# Fitting a minibinder to a helical site on a nucleotidyltransferase

How does a small protein grip a surface that is partly oily and partly charged? Our target, a nucleotidyltransferase domain protein from Selenomonas, offers a helix with leucine and phenylalanine at one end and polar side chains farther along, beside a strand bearing an aspartate. A binder must cover the nonpolar groups while compensating any polar group it takes out of water. Nothing here is measured: all structures and effects on binding are a model's predictions.

The target sequence: MLLTIPAVKERIAPVCKAHGVAKVYLFGSYARGEATEESDVDLHIEGGRIQGLFELSGFRQDIVEALEKDVDIITCMPKPPHFRENLEREEILLYAN

The starting binder, 63 residues long: SSDFIRLQRFLDKQRPKSEDEVRRLAKKFVKENGLDYSDKKIDNVVNNFKWFYRKYGYYYLLQ

Predicted structure:
């Protein structure tokens, strides 16, 4: 299954609200328009109420169920400047509280 | 939900060594707590635990 960005936004919004996440950004192949049906959805979150790994685990579970896609989540920008700058350039805001 | 967080903590505490053991323990928790998880939801629980283990390894278990 290959989702559009508007579909991703729509499906995750209730989950983001329920978990109190501050912001969610899309990155990776979906953000670059290079996604295939086999691609994961790559998300960068600013946690808000999500403050630990067990809370993050619950959030990821609900996102996977909402998208019906495998999901990779990062909570921190990559440390190497090249990777960080590329991510900042390609990121698309999906949700903000 | 709080039930899912309790389930993740239960699995983490049990130190399962295989996917089959994660699945068995998840089903046990669901039954013992009066929850009604579909087979699909159990599959998602197992895959989510594997993702956290793979991404954070033993480090996840110390959090």
């Amino acid at each position: 299954m290959l989702l559009t960005i508007p579909a991703v936004k729509e499906r995750i919004a209730p989950v983001c609200k329920a978990h109190g996440v501050a912001k969610v950004y899309l990155f990776g192949s979906y953000a670059r328009g290079e996604a295939t049906e086999e691609s994961d959805v790559d998300l960068h979150i600013e946690g808000g109420r999500i403050q630990g790994l067990f809370e993050l685990s619950g959030f990821r579970q609900d996102i996977v169920e909402a998208l019906e896609k495998d999901v990779d989540i990062i909570t921190c920008m990559p440390k190497p400047p090249h990777f960080r700058e590329n991510l900042e350039r390609e990121e698309i805001l999906l949700y903000a509280n | 939900s709080s039930d899912f967080i309790r389930l993740q903590r239960f699995l983490d505490k049990q130190r399962p060594k295989s996917e089959d053991e994660v699945r068995r323990l998840a089903k046990k928790f669901v039954k013992e707590n009066g929850l009604d998880y579909s087979d699909k939801k159990i599959d998602n629980v197992v895959n989510n635990f594997k993702w956290f283990y793979r991404k954070y390894g033993y480090y996840y278990l110390l959090q």

The binder meets the site with its first and third helices. Each step mutates the incumbent, our best design so far.

## Step 1: Positions 2 and 8

In the binder's first helix, we change serine 2 to arginine and glutamine 8 to methionine. Ser2 has no lasting target contact, while Gln8 rests against target Phe54.

The result is a better predicted binder, and both mutations stay. Met8 still lies against Phe54, Arg2 finds no steady partner, and binder Asn48 stops touching target Gln61. Methionine plausibly suits an aromatic ring better than a polar amide does, though either mutation could be responsible.

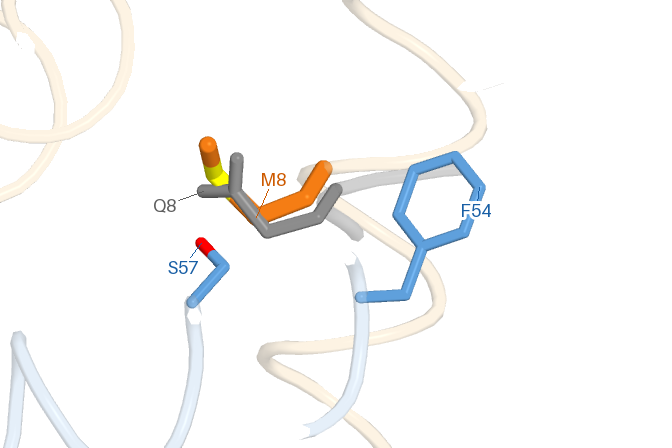
Glutamine 8 (gray) to methionine (orange), with target Phe54 and Ser57 in blue. In every panel, a dashed line is a polar contact in that particular model; only those that persist from model to model count as bonds in the text.

## Step 2: Position 44

In the third helix, we mutate asparagine 44 to glutamate. The asparagine only grazes target Gln61, Val64 and Glu65.

This comes out behind in the prediction, so the incumbent stands. The variant has no reliable placement on the target. Repulsion from Glu65 is conceivable, but we have no contacts to support that explanation.

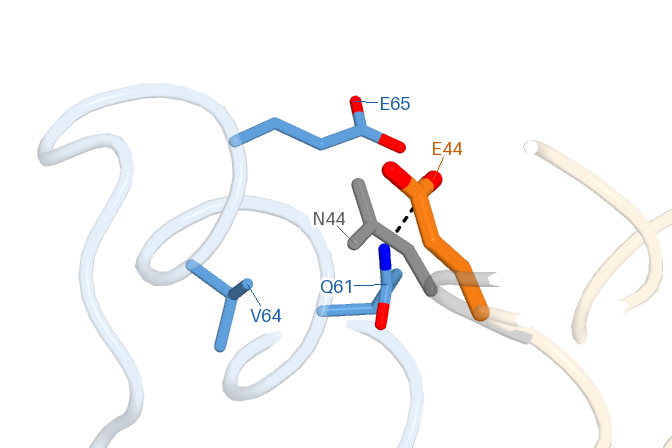
Asparagine 44 to glutamate, with target Gln61, Val64 and Glu65.

## Step 3: Positions 51 and 59

We change tryptophan 51 to arginine and tyrosine 59 to leucine. Trp51, in the third helix, lies against target Arg60, Asp72 and Ile73, hydrogen bonding to Asp72. Tyr59, in a loop, makes no steady contact.

The pair is expected to reduce affinity sharply and is dropped. The binding geometry becomes uncertain. Replacing a broad ring with a positive charge beside Arg60 is the likelier cause.

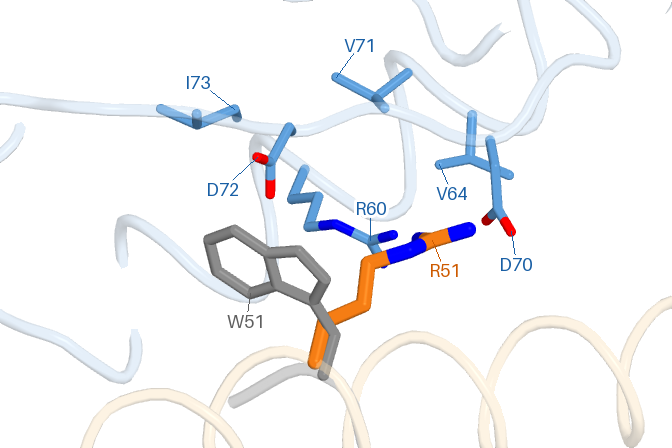
Tryptophan 51 to arginine, overlaid on the earlier pose, with target residues including Arg60, Asp72 and Ile73.

## Step 4: Positions 5 and 55

Next come isoleucine 5 to tryptophan and lysine 55 to isoleucine. First-helix Ile5 touches target Phe54, and third-helix Lys55 hydrogen bonds to the backbone of target Ile73.

We get a much poorer predicted binder and keep neither mutation. Without a trustworthy complex, we can only suggest that tryptophan crowds Phe54, or that branched isoleucine fits badly at 55.

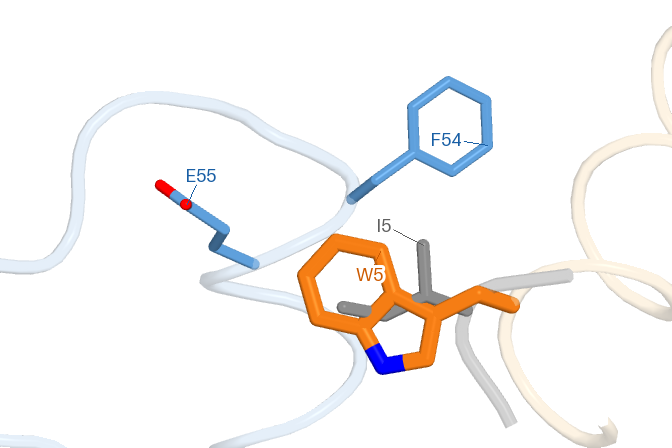
Isoleucine 5 to tryptophan, with target Phe54 and Glu55.

## Step 5: Positions 12 and 55

Now we change aspartate 12 to phenylalanine and lysine 55 to glutamine. Asp12, in the first helix, sits against target Phe54, while Lys55 bonds to the backbone of target Ile73.

This design comes out far ahead in the prediction and becomes the incumbent. Phe12 meets Phe54, and Gln55 rests on target Leu53. Binder Trp51 leaves Asp72 and gains target Leu53, Leu56 and Ser57, while binder Phe4 loses Ser57. Better burial of the helix's oily end probably explains the gain, but we cannot divide the credit.

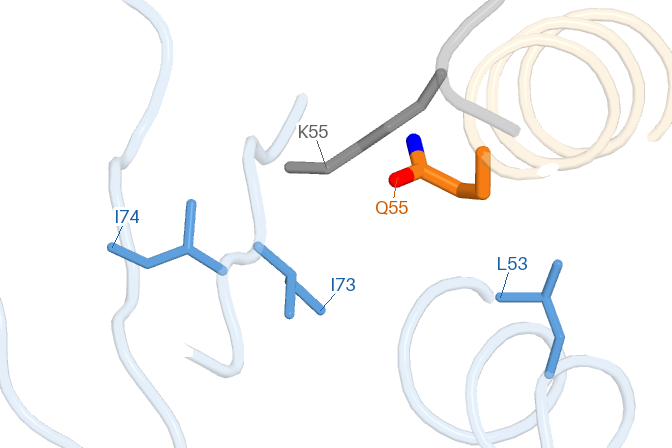
Lysine 55 to glutamine, with target Leu53, Ile73 and Ile74.

## Step 6: Positions 5 and 14

In the first helix, we mutate isoleucine 5 to glutamate and glutamine 14 to methionine. Ile5 now touches target Phe54 and Glu55, whereas Gln14 has no regular partner.

Predicted affinity falls steeply, and the incumbent remains. No dependable arrangement emerges. A carboxylate at 5 would plausibly sacrifice nonpolar contact and repel Glu55, although Met14 may contribute.

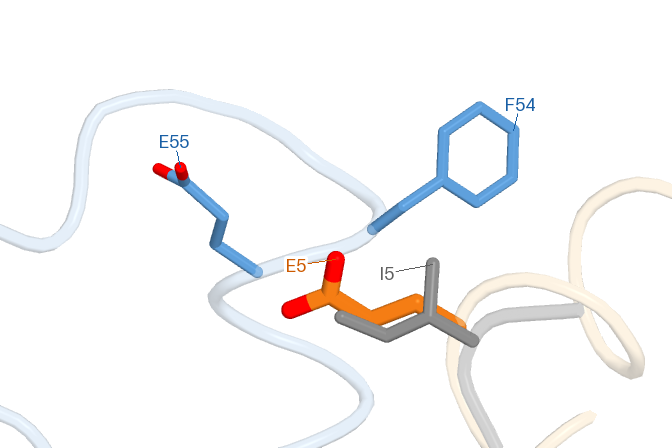
Isoleucine 5 to glutamate, with target Phe54 and Glu55.

## Step 7: Position 13

Here the mutation is lysine 13 to serine, at a first-helix position with no persistent target contact.

The variant is a far poorer predicted binder, and we discard it. Its placement is uncertain, and the contacts do not explain the loss. Serine favors helices less than lysine does, so it may unsettle the helix carrying Phe12.

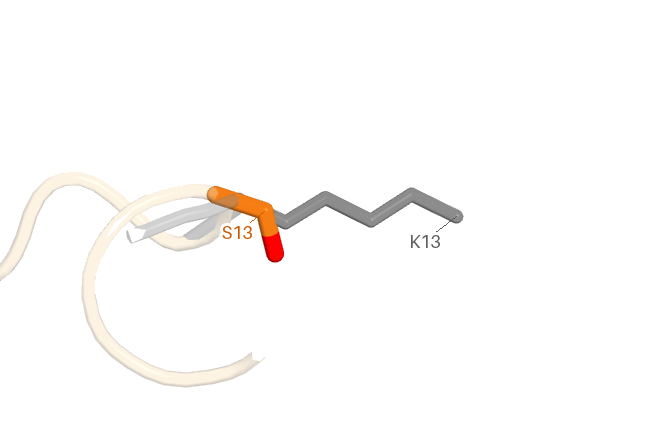
Lysine 13 to serine, with no target residue near enough to draw.

## Step 8: Positions 45 and 47

In the third helix, we change valine 45 to asparagine and asparagine 47 to glutamine. Val45 brushes target Gln61, and Asn47 just reaches target Arg60 and Asp70.

The prediction puts this pair far behind, so neither stays. There is no convincing complex, and such light contacts explain little. Perhaps Val45 supports the binder's own fold in a way that polar asparagine cannot.

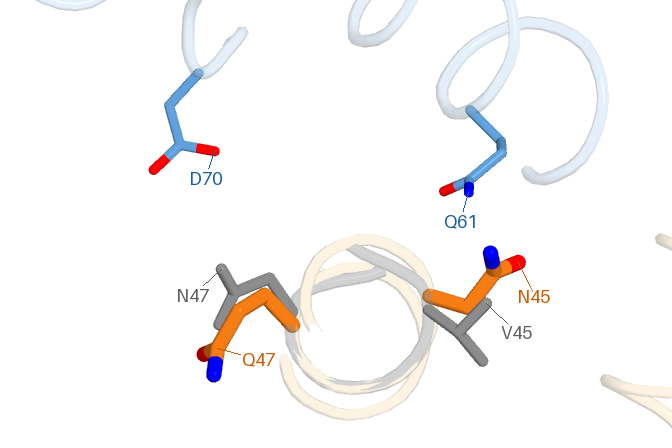
Valine 45 to asparagine and asparagine 47 to glutamine, overlaid on the earlier pose, with target Gln61 and Asp70.

## Step 9: Positions 4 and 48

Consider phenylalanine 4 to aspartate with asparagine 48 to isoleucine. First-helix Phe4 covers target Gly58 and Gln61. Third-helix Asn48 nestles against target Ser57, hydrogen bonding to its backbone and to target Arg60.

Together they are expected to reduce affinity greatly, and the incumbent holds. The new contacts are unresolved. Either loss could matter: aspartate lacks a ring to cover the flat surface at a glycine, and isoleucine's side chain cannot hydrogen bond.

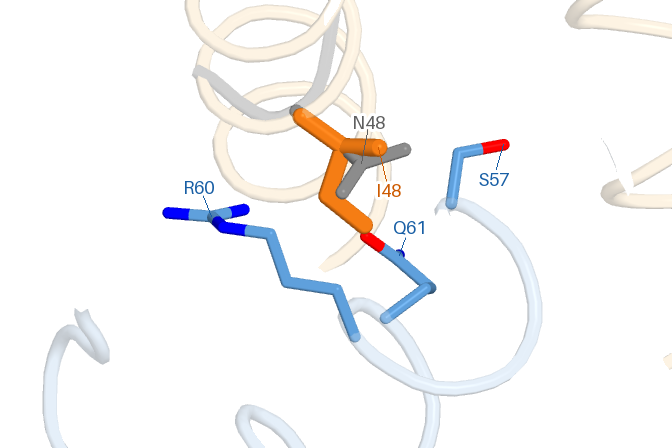
Asparagine 48 to isoleucine, overlaid on the earlier pose, with target Ser57, Arg60 and Gln61.

## Step 10: Positions 4 and 52

We mutate phenylalanine 4 to lysine and phenylalanine 52 to glutamate. Phe4 lies over target Gly58 and Gln61, and third-helix Phe52 contacts target Leu53 and Phe54.

This much poorer predicted binder is set aside. The model cannot place it reliably. Both mutations put charges where rings sat, and stripping water from those charges is probably costly.

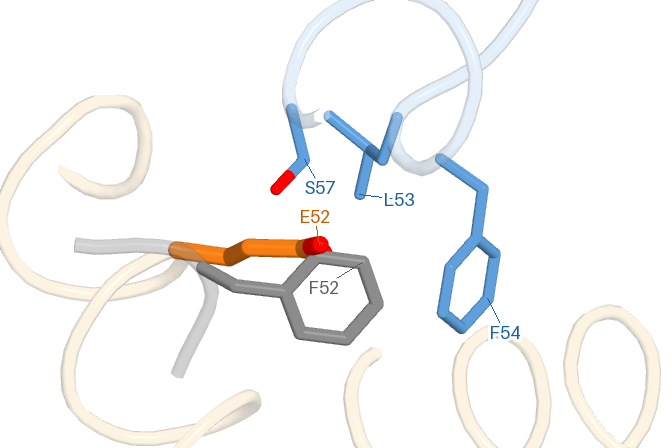
Phenylalanine 52 to glutamate, with target Leu53, Phe54 and Ser57.

## Step 11: Positions 9 and 41

We change arginine 9 to glutamine and lysine 41 to asparagine. First-helix Arg9 leans on target Phe54, while third-helix Lys41 touches target Glu65 and forms a salt bridge with it.

The variant lands far behind in the prediction and is dropped. No clear binding mode appears. Asparagine cannot keep the salt bridge, and glutamine may cover the ring less well than arginine, so either could be responsible.

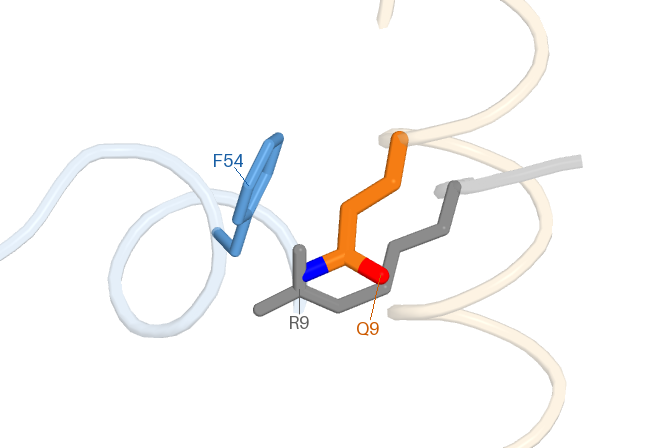
Arginine 9 to glutamine, with target Phe54.

## Step 12: Positions 1 and 44

This step pairs serine 1 to glutamine with asparagine 44 to glutamine. Ser1, at the binder's tip, skims target Asp62, and Asn44 now rests on target Val64.

The pair is expected to reduce affinity, so we keep the incumbent. Gln1 still skims Asp62. Gln44 retains Val64 and hydrogen bonds to target Gln61, and binder Trp51 regains its bond to target Asp72. These contacts do not explain the decline, and they remind us that added hydrogen bonds need not help.

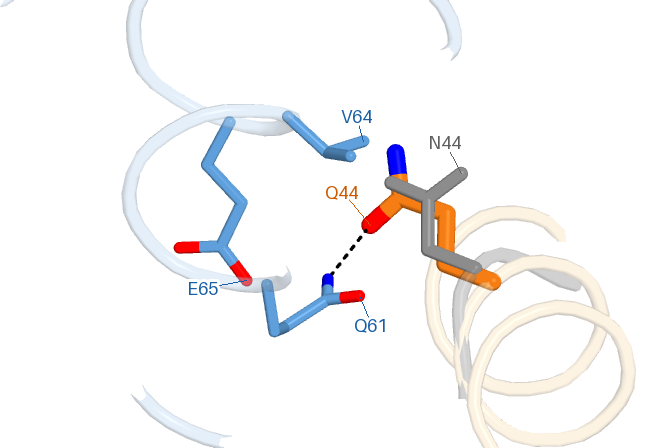
Asparagine 44 to glutamine, with target Gln61, Val64 and Glu65.

## Step 13: Positions 52 and 55

We change phenylalanine 52 to isoleucine and glutamine 55 to methionine. Both old residues touch target Leu53, and Phe52 also meets target Phe54.

Predicted binding is far poorer, and neither mutation survives. Ile52 keeps both partners and adds target Ser57, while Met55 stays on Leu53. However, binder Asn48 loses its bond to the Ser57 backbone, and binder Trp51 again bonds to target Asp72. The new shapes may shift the helix, suggesting that oiliness alone is insufficient.

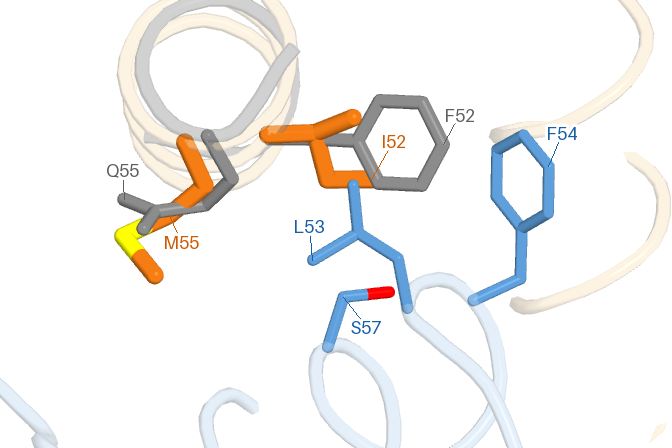
Phenylalanine 52 to isoleucine and glutamine 55 to methionine, with target Leu53, Phe54 and Ser57.

## Step 14: Position 56

In the binder's third helix, we mutate tyrosine 56 to leucine. The tyrosine sits against target Leu53.

This mutation is expected to enhance affinity, and we carry it forward. The leucine keeps the same partner, so the contacts give no clear reason. A compact, wholly nonpolar side chain may simply fit Leu53 better.

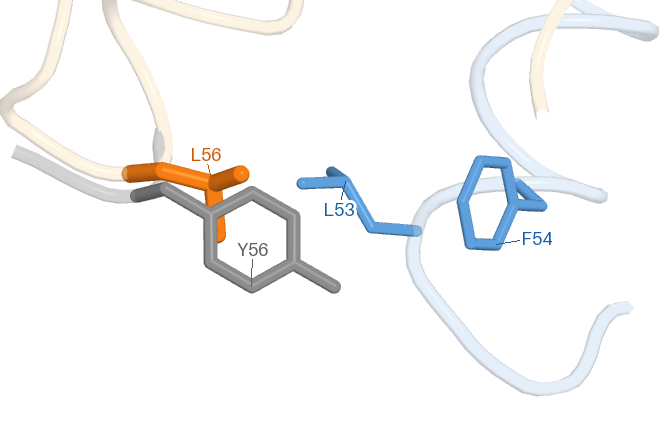
Tyrosine 56 to leucine, with target Leu53 and Phe54.

## Step 15: Position 12

In the first helix, we mutate phenylalanine 12 to valine. The ring lies against target Phe54.

Valine comes out behind in the prediction, so phenylalanine stays. Val12 still reaches Phe54, but presumably covers less of it and gives up the interaction between rings.

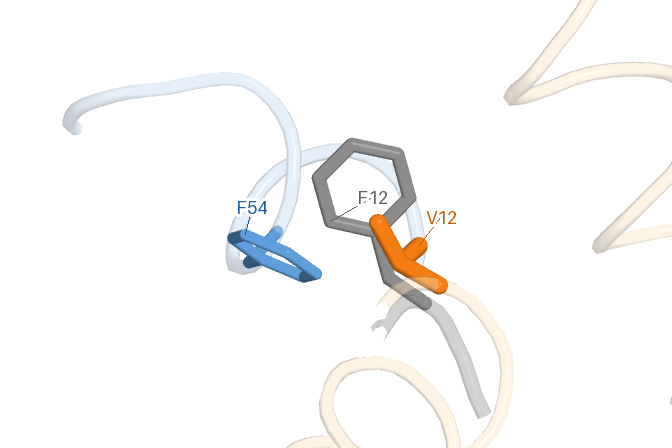
Phenylalanine 12 to valine, with target Phe54.

## Step 16: Positions 9 and 48

We change arginine 9 to aspartate and asparagine 48 to tyrosine. Arg9 contacts target Phe54, and Asn48 hydrogen bonds to target Arg60 and the backbone of target Ser57.

The outcome is a much poorer predicted binder, which we leave behind. Its position on the target is uncertain. Aspartate is probably a poor partner for the ring, and tyrosine may be too bulky to reproduce asparagine's bonds.

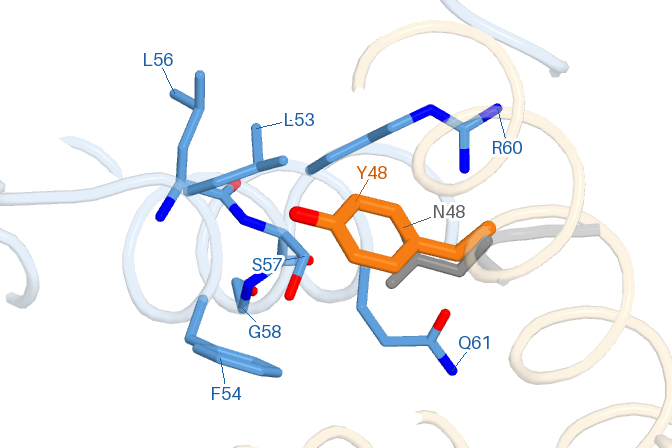
Asparagine 48 to tyrosine, overlaid on the earlier pose, with target residues including Ser57, Arg60 and Gln61.

## Step 17: Positions 44 and 58

We mutate asparagine 44 to glutamate and tyrosine 58 to leucine. Asn44 touches target Val64, while Tyr58, in a loop, has no steady contact.

The pair comes out ahead in the prediction and is kept. Glu44 retains Val64 and hydrogen bonds to target Gln61, despite the like charge of nearby target Glu65. Binder Lys41 loses its close packing with Glu65 but keeps the salt bridge, and Leu58 makes no lasting contact. Glu44 fares worse in step 2, so either the intervening mutations alter its setting or Leu58 supplies the gain.

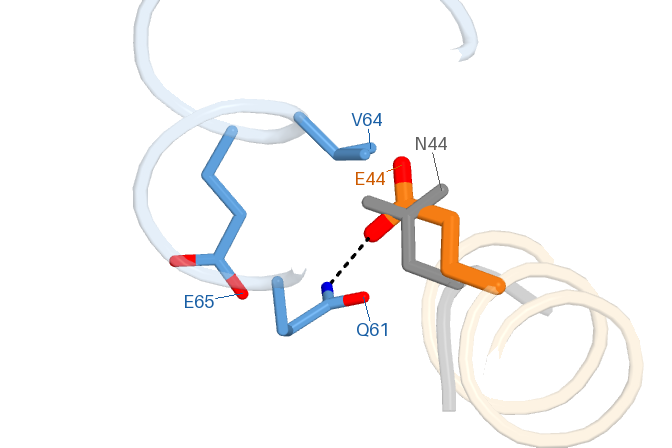
Asparagine 44 to glutamate, with target Gln61, Val64 and Glu65.

## What this target wants

Step 17 gives the best design overall, a far better predicted binder than the start, with a confidently modelled interface.

Its sequence: SRDFIRLMRFLFKQRPKSEDEVRRLAKKFVKENGLDYSDKKIDEVVNNFKWFYRQLGLYYLLQ

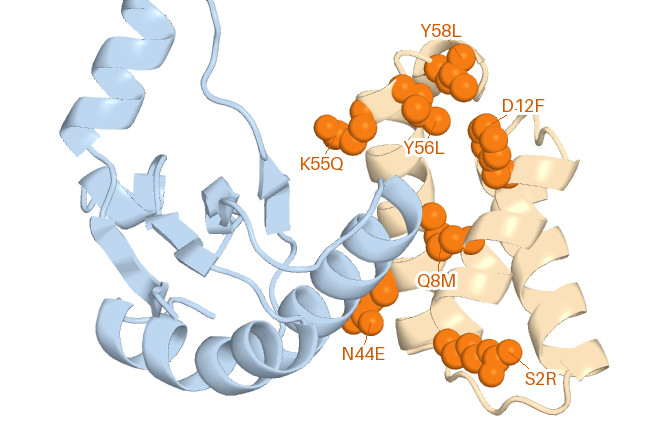
The final complex, with the target pale blue, the binder pale orange and side chains that differ from the start as orange spheres.

The predictions favor enclosing the target's Leu53 and Phe54. Binder Met8, Arg9, Phe12 and Phe52 surround Phe54 with long or aromatic side chains, while Trp51, Phe52, Gln55 and Leu56 cover Leu53. Single mutations support phenylalanine over valine at 12 and leucine over tyrosine at 56. The other preferences here rest on paired changes and are less certain.

Farther along, the favored designs keep nonpolar Ile5 against target Glu55 and aromatic Phe4 over target Gly58 and Gln61. They answer the polar stretch with a small amide at 48 for target Arg60 and a lysine at 41 for target Glu65. Glutamate at 44 can reach target Gln61, but its own benefit is unproven.

The predictions discourage charges at binder positions 4, 5, 51 and 52, hydrophobic replacements for Asn48, and the assumption that a residue off the interface, such as Lys13, is free to change. Overall, they favor closely fitted cover for the target helix, even at the cost of hydrogen bonds to the neighboring strand.